# Nanobody variants against a bacterial nucleotidyltransferase domain-containing protein

The target, a nucleotidyltransferase domain-containing protein: MLDENAIQEAASRLASAVRQPACIILFGSYARGSADEASDLDLLVVEESLEDKAGEYMRLRDALGGLTTGVDLLLLSRRDFERRRQVKGTMPHRAHHEGRVLYDSTA

The starting nanobody, numbered sequentially along its chain: EVQLVESGGGLVQPGGSLTLSCAASGFTVSSYIMAWYRQAPGKKRELVAYIDSAGDTGYMKSVKGRFTISRDNAKNSVYLQMNSLRAEDTAVYYCAAESNVRGEFYWGQGTLVTVSS

Co-folded model of the target and the binder:
Amino acid sequence: MLDENAIQEAASRLASAVRQPACIILFGSYARGSADEASDLDLLVVEESLEDKAGEYMRLRDALGGLTTGVDLLLLSRRDFERRRQVKGTMPHRAHHEGRVLYDSTA
Amino acid sequence: EVQLVESGGGLVQPGGSLTLSCAASGFTVSSYIMAWYRQAPGKKRELVAYIDSAGDTGYMKSVKGRFTISRDNAKNSVYLQMNSLRAEDTAVYYCAAESNVRGEFYWGQGTLVTVSS
């Protein structure tokens, strides 16, 4: 199970890798405080725009390096996140309502 | 035993369409990040499209709007619908599966797509 130091290190690596304003949100069992040894660390990266989403996903995954084991990395544009966070039952809705913001450079 | 078997490649004219299929065995596709990669001769393998565990999709810039990845959990299969094909889409296409929990990465053997007039 990942501790708070590992969570903050994952956020730091992602924050250093993004090339535009971004928000990094912890959600799921770790955010709810119900994580166990089988739980993935759910991290959502929201970037202002994503012209090459597959390329950006790979770049962020590479930045996590050895931390990728046990991390479920999800990636959305700001527009897609804002649109979908209003749709109950979706991952963006859950991240919006239960998530803990680990990094935000969009101010 | 994990296996990924691609099919659907072939020769097609520019502007044409193809559907690639990836039949998986030995694991459940909905539990993995499923992806299509491609490699053109003399080029590095590149991620074309993926579908994550939440069902969200991502595409490389040059195929966005033309390619669609989808997943059929009942058939334990993943597809890549390729429309408006261009010569630069010519490559061997590989189905891939990634388990973030286990740190596992699996590849198929690939299927050739040739786009030429």
């Amino acid at each position: 199970m990942l501790d708070e130091n590992a969570i903050q290190e994952a956020a730091s690596r992602l924050a250093s890798a993004v090339r535009q304003p971004a928000c990094i949100i912890l959600f799921g069992s770790y955010a709810r405080g119900s994580a166990d040894e089988a739980s993935d660390l759910d991290l959502l990266v929201v970037e202002e725009s994503l012209e090459d989403k597959a390329g950006e996903y790979m770049r962020l995954r590479d930045a996590l390096g050895g931390l990728t084991t046990g991390v479920d990395l999800l990636l959305l544009s700001r527009r897609d996140f804002e649109r979908r966070r209003q749709v109950k039952g979706t991952m963006p809705h859950r991240a919006h309502h239960e998530g803990r913001v680990l990094y935000d450079s969009t101010a | 035993e994990v296996q990924l078997v691609e099919s659907g490649g072939g020769l097609v004219q520019p502007g044409g369409s193809l559907t690639l299929s990836c039949a998986a065995s030995g694991f459940t596709v909905s539990s993995y990040i499923m992806a299509w990669y491609r490699q053109a001769p003399g080029k590095k393998r590149e991620l074309v499209a993926y579908i994550d565990s939440a069902g969200d999709t991502g595409y490389m810039k040059s195929v966005k709007g033309r390619f669609t990845i989808s997943r059929d959990n009942a058939k334990n299969s993943v597809y890549l619908q390729m429309n408006s094909l261009r010569a630069e889409d010519t490559a061997v296409y590989y189905c891939a599966a990634e388990s973030n929990v286990r740190g596992e990465f699996y590849w198929g053997q690939g299927t050739l797509v040739t786009v030429s007039s």

All structures, and all effects of mutations on binding, were computed rather than measured.

1. I33F in CDR1 and V101I in CDR3 together made predicted binding much weaker. The original residues had only grazed target Y57 and D40, respectively. With both side chains enlarged, the nanobody could not be placed reliably on the target, and this mutant did not separate their effects.

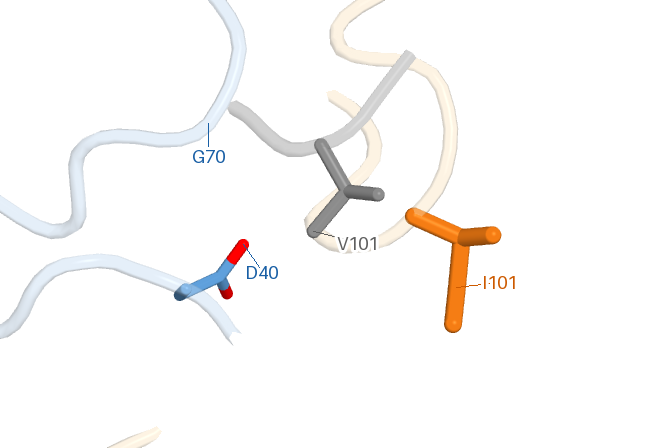
V101I overlaid on the earlier pose near target D40 and G70, with the old side chain gray, the new one orange and target residues blue. Each close-up shows one of several predicted models, with close polar atoms joined by dashes; a bond that most other predictions lack is treated as absent in the text.

2. With I33F alone, predicted binding was also much weaker. The slight contact with target Y57 gave way to an uncertain binding mode. The aromatic ring was therefore enough to cause a loss in this background, although so small a contact did not explain why.

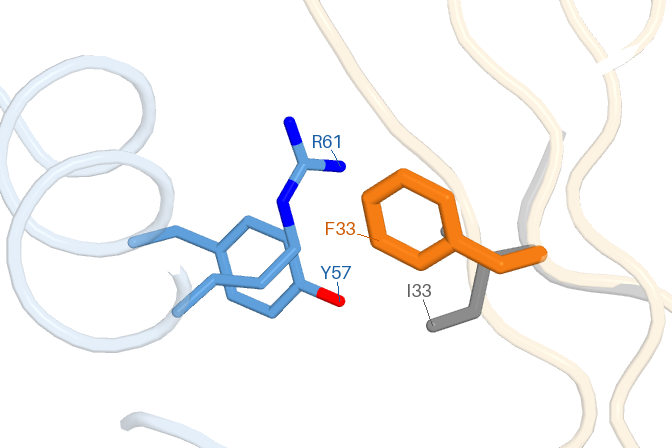
I33F overlaid on the earlier pose, beside target Y57 and R61.

3. G103A in CDR3 weakened predicted binding. The glycine had just brushed target T69, and the mutant had no dependable placement. Adding a methyl group may have restricted a backbone shape that the loop needed.

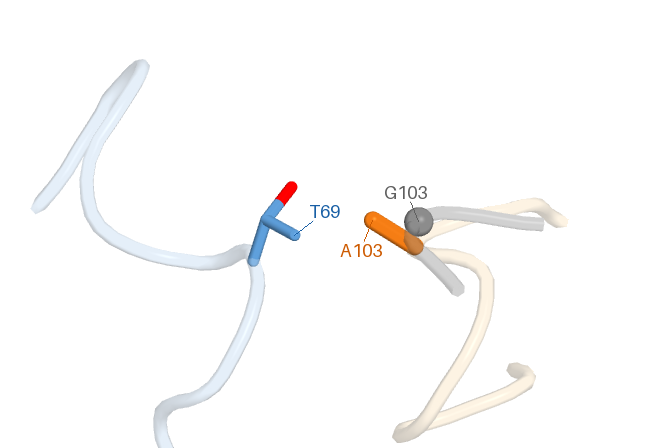
G103A overlaid on the earlier pose, beside target T69.

4. The CDR2 pair Y50R and T57W gave far weaker predicted binding. Binder Y50 had rested against target K53, A54 and Y57, while binder T57 made a backbone hydrogen bond to K53. No convincing complex emerged. Placing arginine near a lysine could have been unfavorable, but the bulky tryptophan might also have contributed.

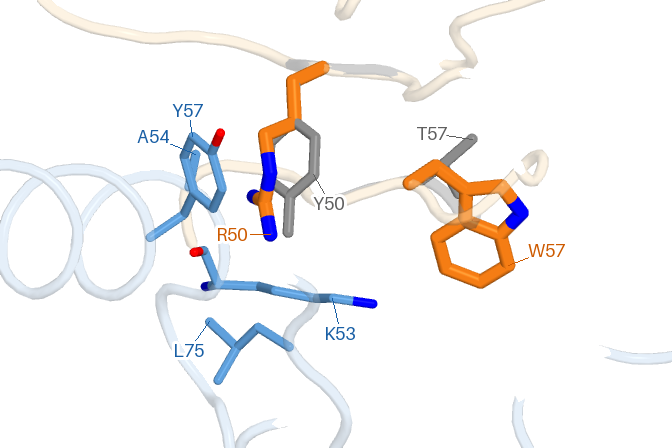
Y50R and T57W overlaid on the earlier pose, with target K53, A54, Y57 and L75.

5. S99K in CDR3 made predicted binding much stronger, and this mutant became the working design. Neither serine nor lysine held a steady target contact. Their neighbors gained packing instead: binder N100 against target G70, and binder V101 against target R61 and L64. Lysine may have helped position the loop, perhaps through attraction to the nearby acidic target D40.

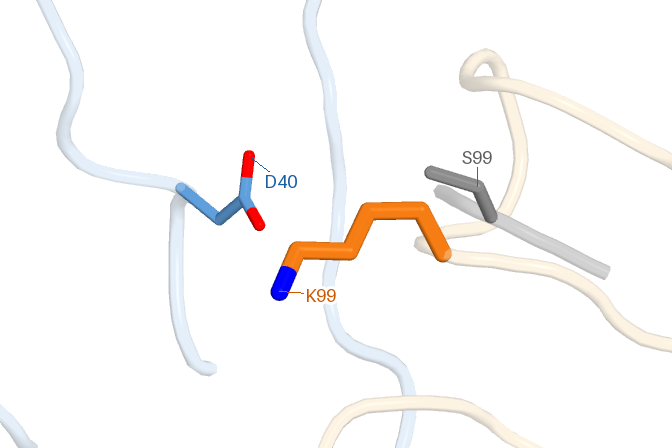
S99K beside target D40.

6. Predicted binding was weaker than the working design's after Y59Q in CDR2 and F105N in CDR3. Binder position 59 kept its backbone hydrogen bond with target A54 but lost the one with K53, while position 105 still only skimmed target R61. Binder Y37 gained a hydrogen bond to R61. That gain was probably outweighed by losing binder K61's salt bridge to target E51 and the hydrogen bonds from binder N100 and V101 to target D40 and V71.

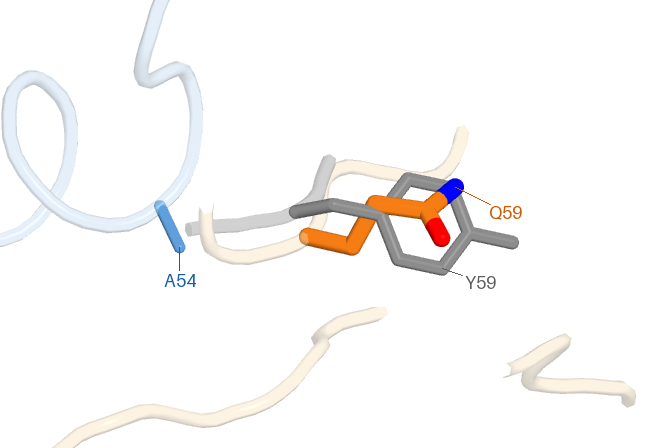
Y59Q beside target A54.

7. F105D also led to weaker predicted binding. Where phenylalanine had hardly reached target R61, aspartate formed a salt bridge, and binder Y37 added a hydrogen bond to the same arginine. These gains did not explain the outcome. Possibly a second acid was costly where binder E98 already paired with R61.

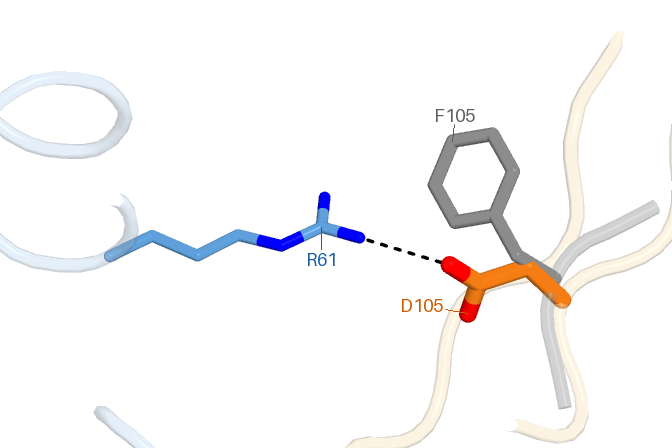
F105D beside target R61.

8. Combining G58S in CDR2 with N100V in CDR3 left predicted binding much weaker. The glycine had lightly touched target K53 and A54, while the asparagine had hydrogen-bonded to target D40 and packed against D40 and G70. The mutant's position was uncertain. A valine side chain cannot make hydrogen bonds, but either mutation could have been responsible.

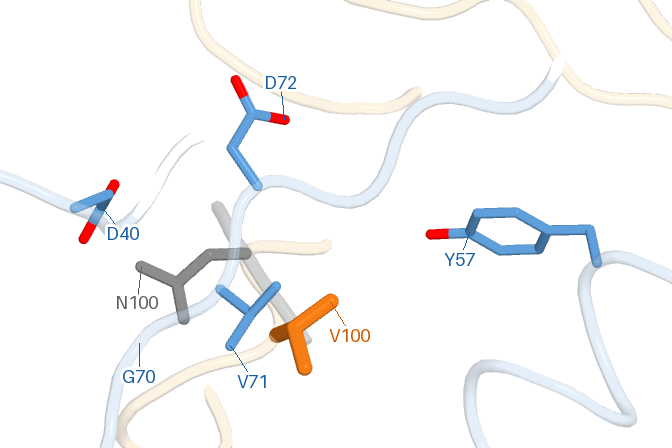
N100V overlaid on the earlier pose, with target D40, G70 and V71.

9. G58V by itself sharply weakened predicted binding. The light contacts with target K53 and A54 gave way to an unreliable complex. Binder residues 57 and 59 both made backbone hydrogen bonds to this patch, so a branched side chain between them may have prevented close approach or distorted the backbone.

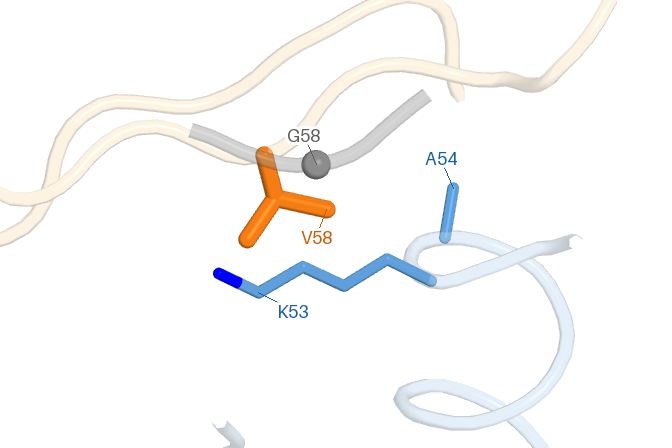
G58V beside target K53 and A54.

10. F105Q strengthened predicted binding and joined S99K in the working design. Glutamine, like phenylalanine, made only marginal contact with target R61, and binder E98 lost its packing against that residue. The contacts did not account for the gain. A neutral polar side chain may have suited this peripheral position better than a ring or an acid.

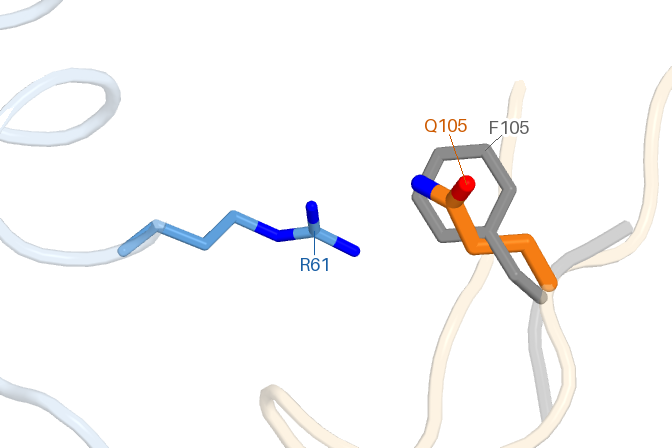
F105Q beside target R61.

11. I33F, now made alongside K99 and Q105, left predicted binding essentially unchanged and was not kept. Isoleucine had grazed target Y57 and D72, whereas phenylalanine packed against Y57. The contrast with mutant 2 showed that this mutation's cost depended on the rest of the binder.

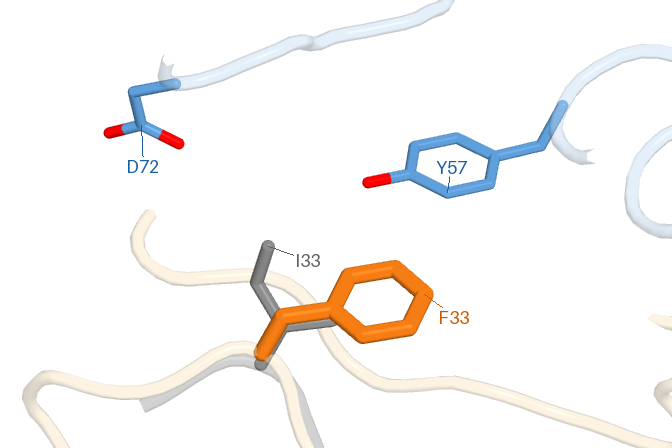
I33F beside target Y57 and D72.

12. D56M in CDR2 with R102W in CDR3 produced much weaker predicted binding. Binder D56 had formed a salt bridge with target R84, and binder R102 had lain against target T69 and G70. No trustworthy placement was found. Removing the charge pair was a plausible cause, though its effect could not be separated from the tryptophan's.

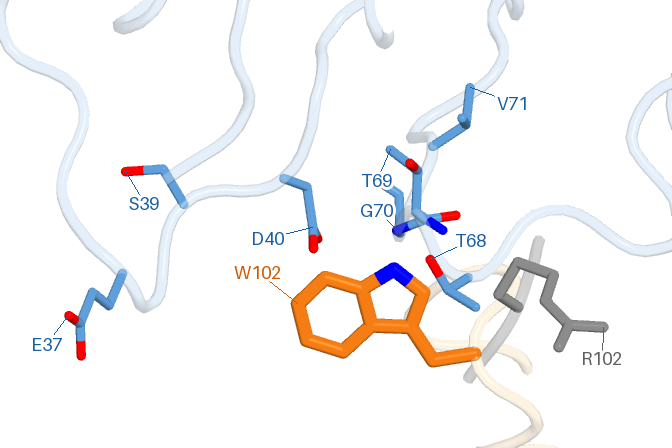
R102W overlaid on the earlier pose, with target D40, T68, T69 and G70.

13. Predicted binding became far weaker with N100D and V101E in CDR3. Binder N100 had hydrogen-bonded to target D40. Binder V101 had packed among target R61, L64, V71 and L73 and paired its backbone with V71. The mutant lacked a reliable binding mode, perhaps because it brought two acids near D40 and put charge into a largely hydrophobic patch.

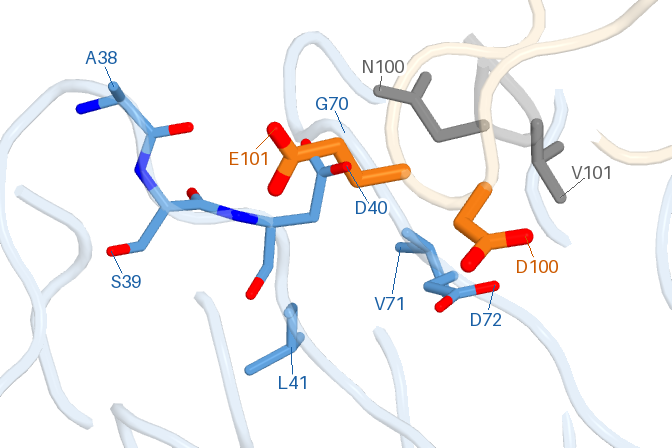
N100D and V101E overlaid on the earlier pose, with target D40, G70, V71 and D72.

14. T57P in CDR2 and R102F in CDR3 gave stronger predicted binding, and both were carried forward. Proline preserved the backbone hydrogen bond to target K53. Binder position 102 shifted from target T69 and G70 to L64 and G65, while binder V101 lost its packing against L64. The ring may have suited that leucine, and proline may have stiffened CDR2, but neither mutation was tested alone.

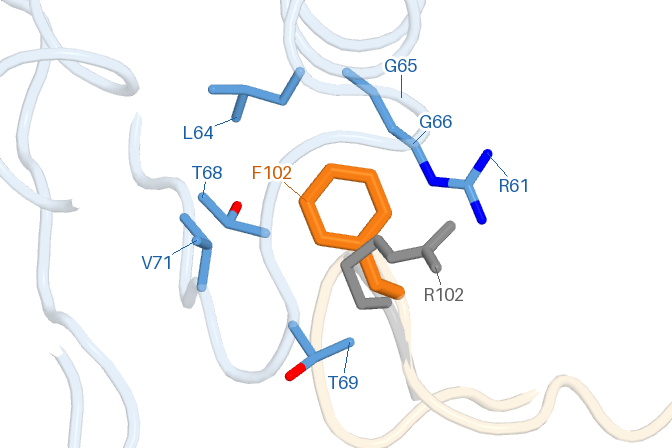
R102F with target L64, G65, T68 and T69.

15. Y50I in CDR2 greatly weakened predicted binding. Tyrosine had spanned target K53, A54 and Y57, whereas isoleucine packed only against Y57. Framework residue Y37 also lost its packing against target M58. The shorter, branched side chain apparently could not cover this stretch of helix as the ring had.

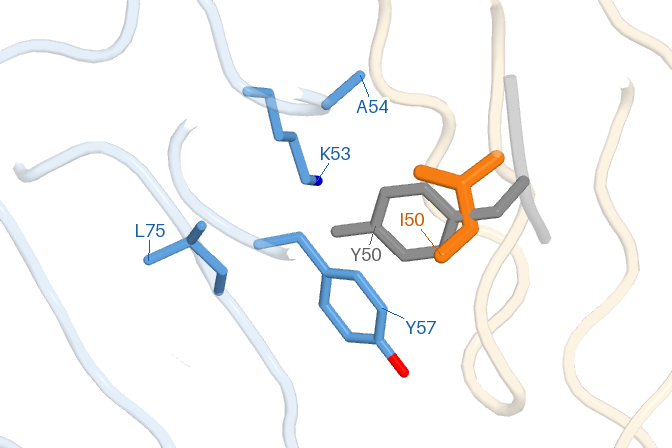
Y50I with target K53, A54, Y57 and L75.

16. After A54Y in CDR2, predicted binding stayed about the same, and the working design retained alanine. Alanine had packed against target M91 alone. Tyrosine also reached target F27 and L74 and hydrogen-bonded to R94, while binder V101 regained target L64. There seemed to be room for a ring, but its extra contacts brought no clear advantage.

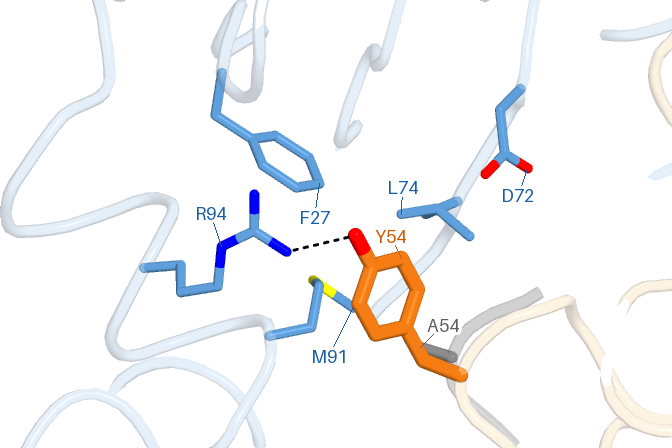
Binder A54Y with target F27, L74, M91 and R94.

17. Y50M resulted in much weaker predicted binding. Like isoleucine, methionine kept target Y57 but lost K53 and A54, and binder Y37 again lost target M58. Binder A54 gained packing against target L74, and binder K64 hydrogen-bonded to the backbone of target L50, without compensating. The two substitutions suggested that position 50 needed tyrosine's broad shape as well as hydrophobicity.

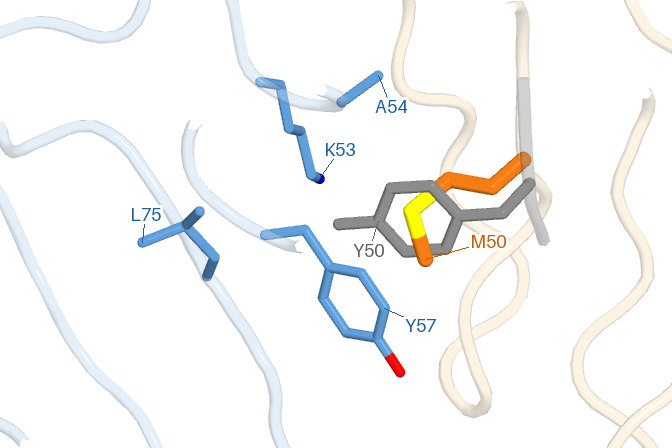
Y50M with target K53, A54, Y57 and L75.

18. With K99Y in CDR3, predicted binding was far weaker. Tyrosine packed against target D40, which lysine had only brushed, but binder N100 lost its hydrogen bond and packing there. Binder V101 also lost its backbone bond with target V71. New contacts from binder I33 to target Y57 and binder Y37 to target R61 apparently could not offset the disturbed loop.

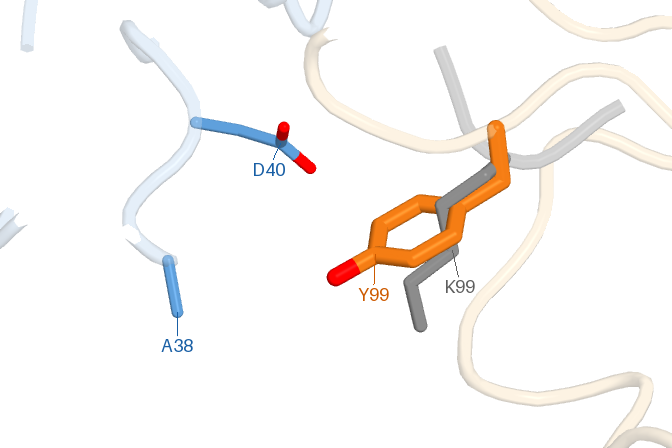
K99Y beside target A38 and D40.

19. K99H likewise made predicted binding much weaker. Histidine had no steady target contact in place of lysine's light touch on target D40. Binder Y37 lost its packing against target M58, and binder E98 its hydrogen bond to target Y57. Histidine is shorter and mostly neutral, so this result, like those for serine and tyrosine, suggested a preference for a long, positive side chain.

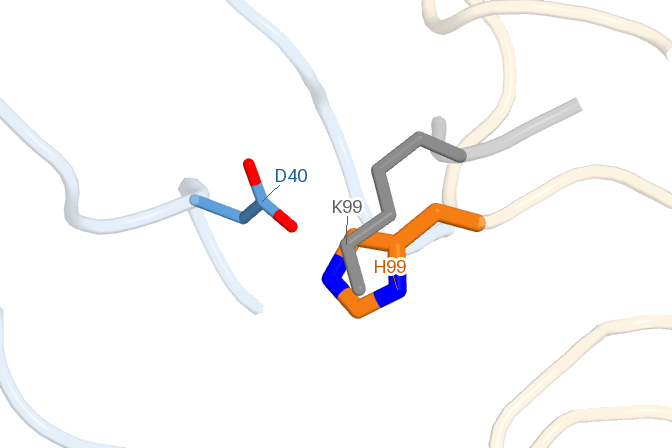
K99H beside target D40.

The best design carried T57P, S99K, R102F and F105Q, and its predicted binding was much stronger than the starting nanobody's, with a confidently modelled interface.

Its sequence: EVQLVESGGGLVQPGGSLTLSCAASGFTVSSYIMAWYRQAPGKKRELVAYIDSAGDPGYMKSVKGRFTISRDNAKNSVYLQMNSLRAEDTAVYYCAAEKNVFGEQYWGQGTLVTVSS

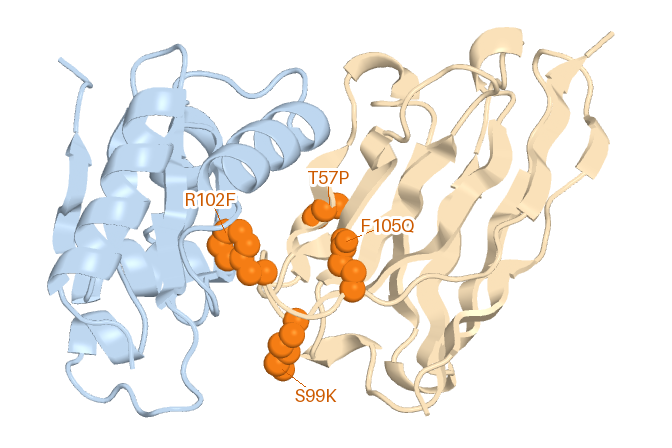
The final complex, with the target pale blue, the binder pale orange and side chains that differ from the start as orange spheres.

The predictions favored a binder that covered the target's K53–M58 helical surface with Y50 and the framework residues Y37 and L47. Binder P57 and Y59 supplied backbone hydrogen bonds, with glycine preferred between them. Binder D56, K61 and E98 provided complementary charges for target R84, E51 and R61, respectively.

In CDR3, the favored pattern was lysine at 99, a neutral hydrogen-bonding asparagine at 100 facing target D40, and hydrophobic residues at 101 and 102 against target V71 and L64. Glutamine was the best residue tried at 105.

The predictions argued against aliphatic replacements at binder position 50, valine at 58, rings at 99, paired acids at 100 and 101, alanine at 103 and aspartate at 105. Extra contacts alone, as with A54Y and F105D, did not ensure stronger predicted binding.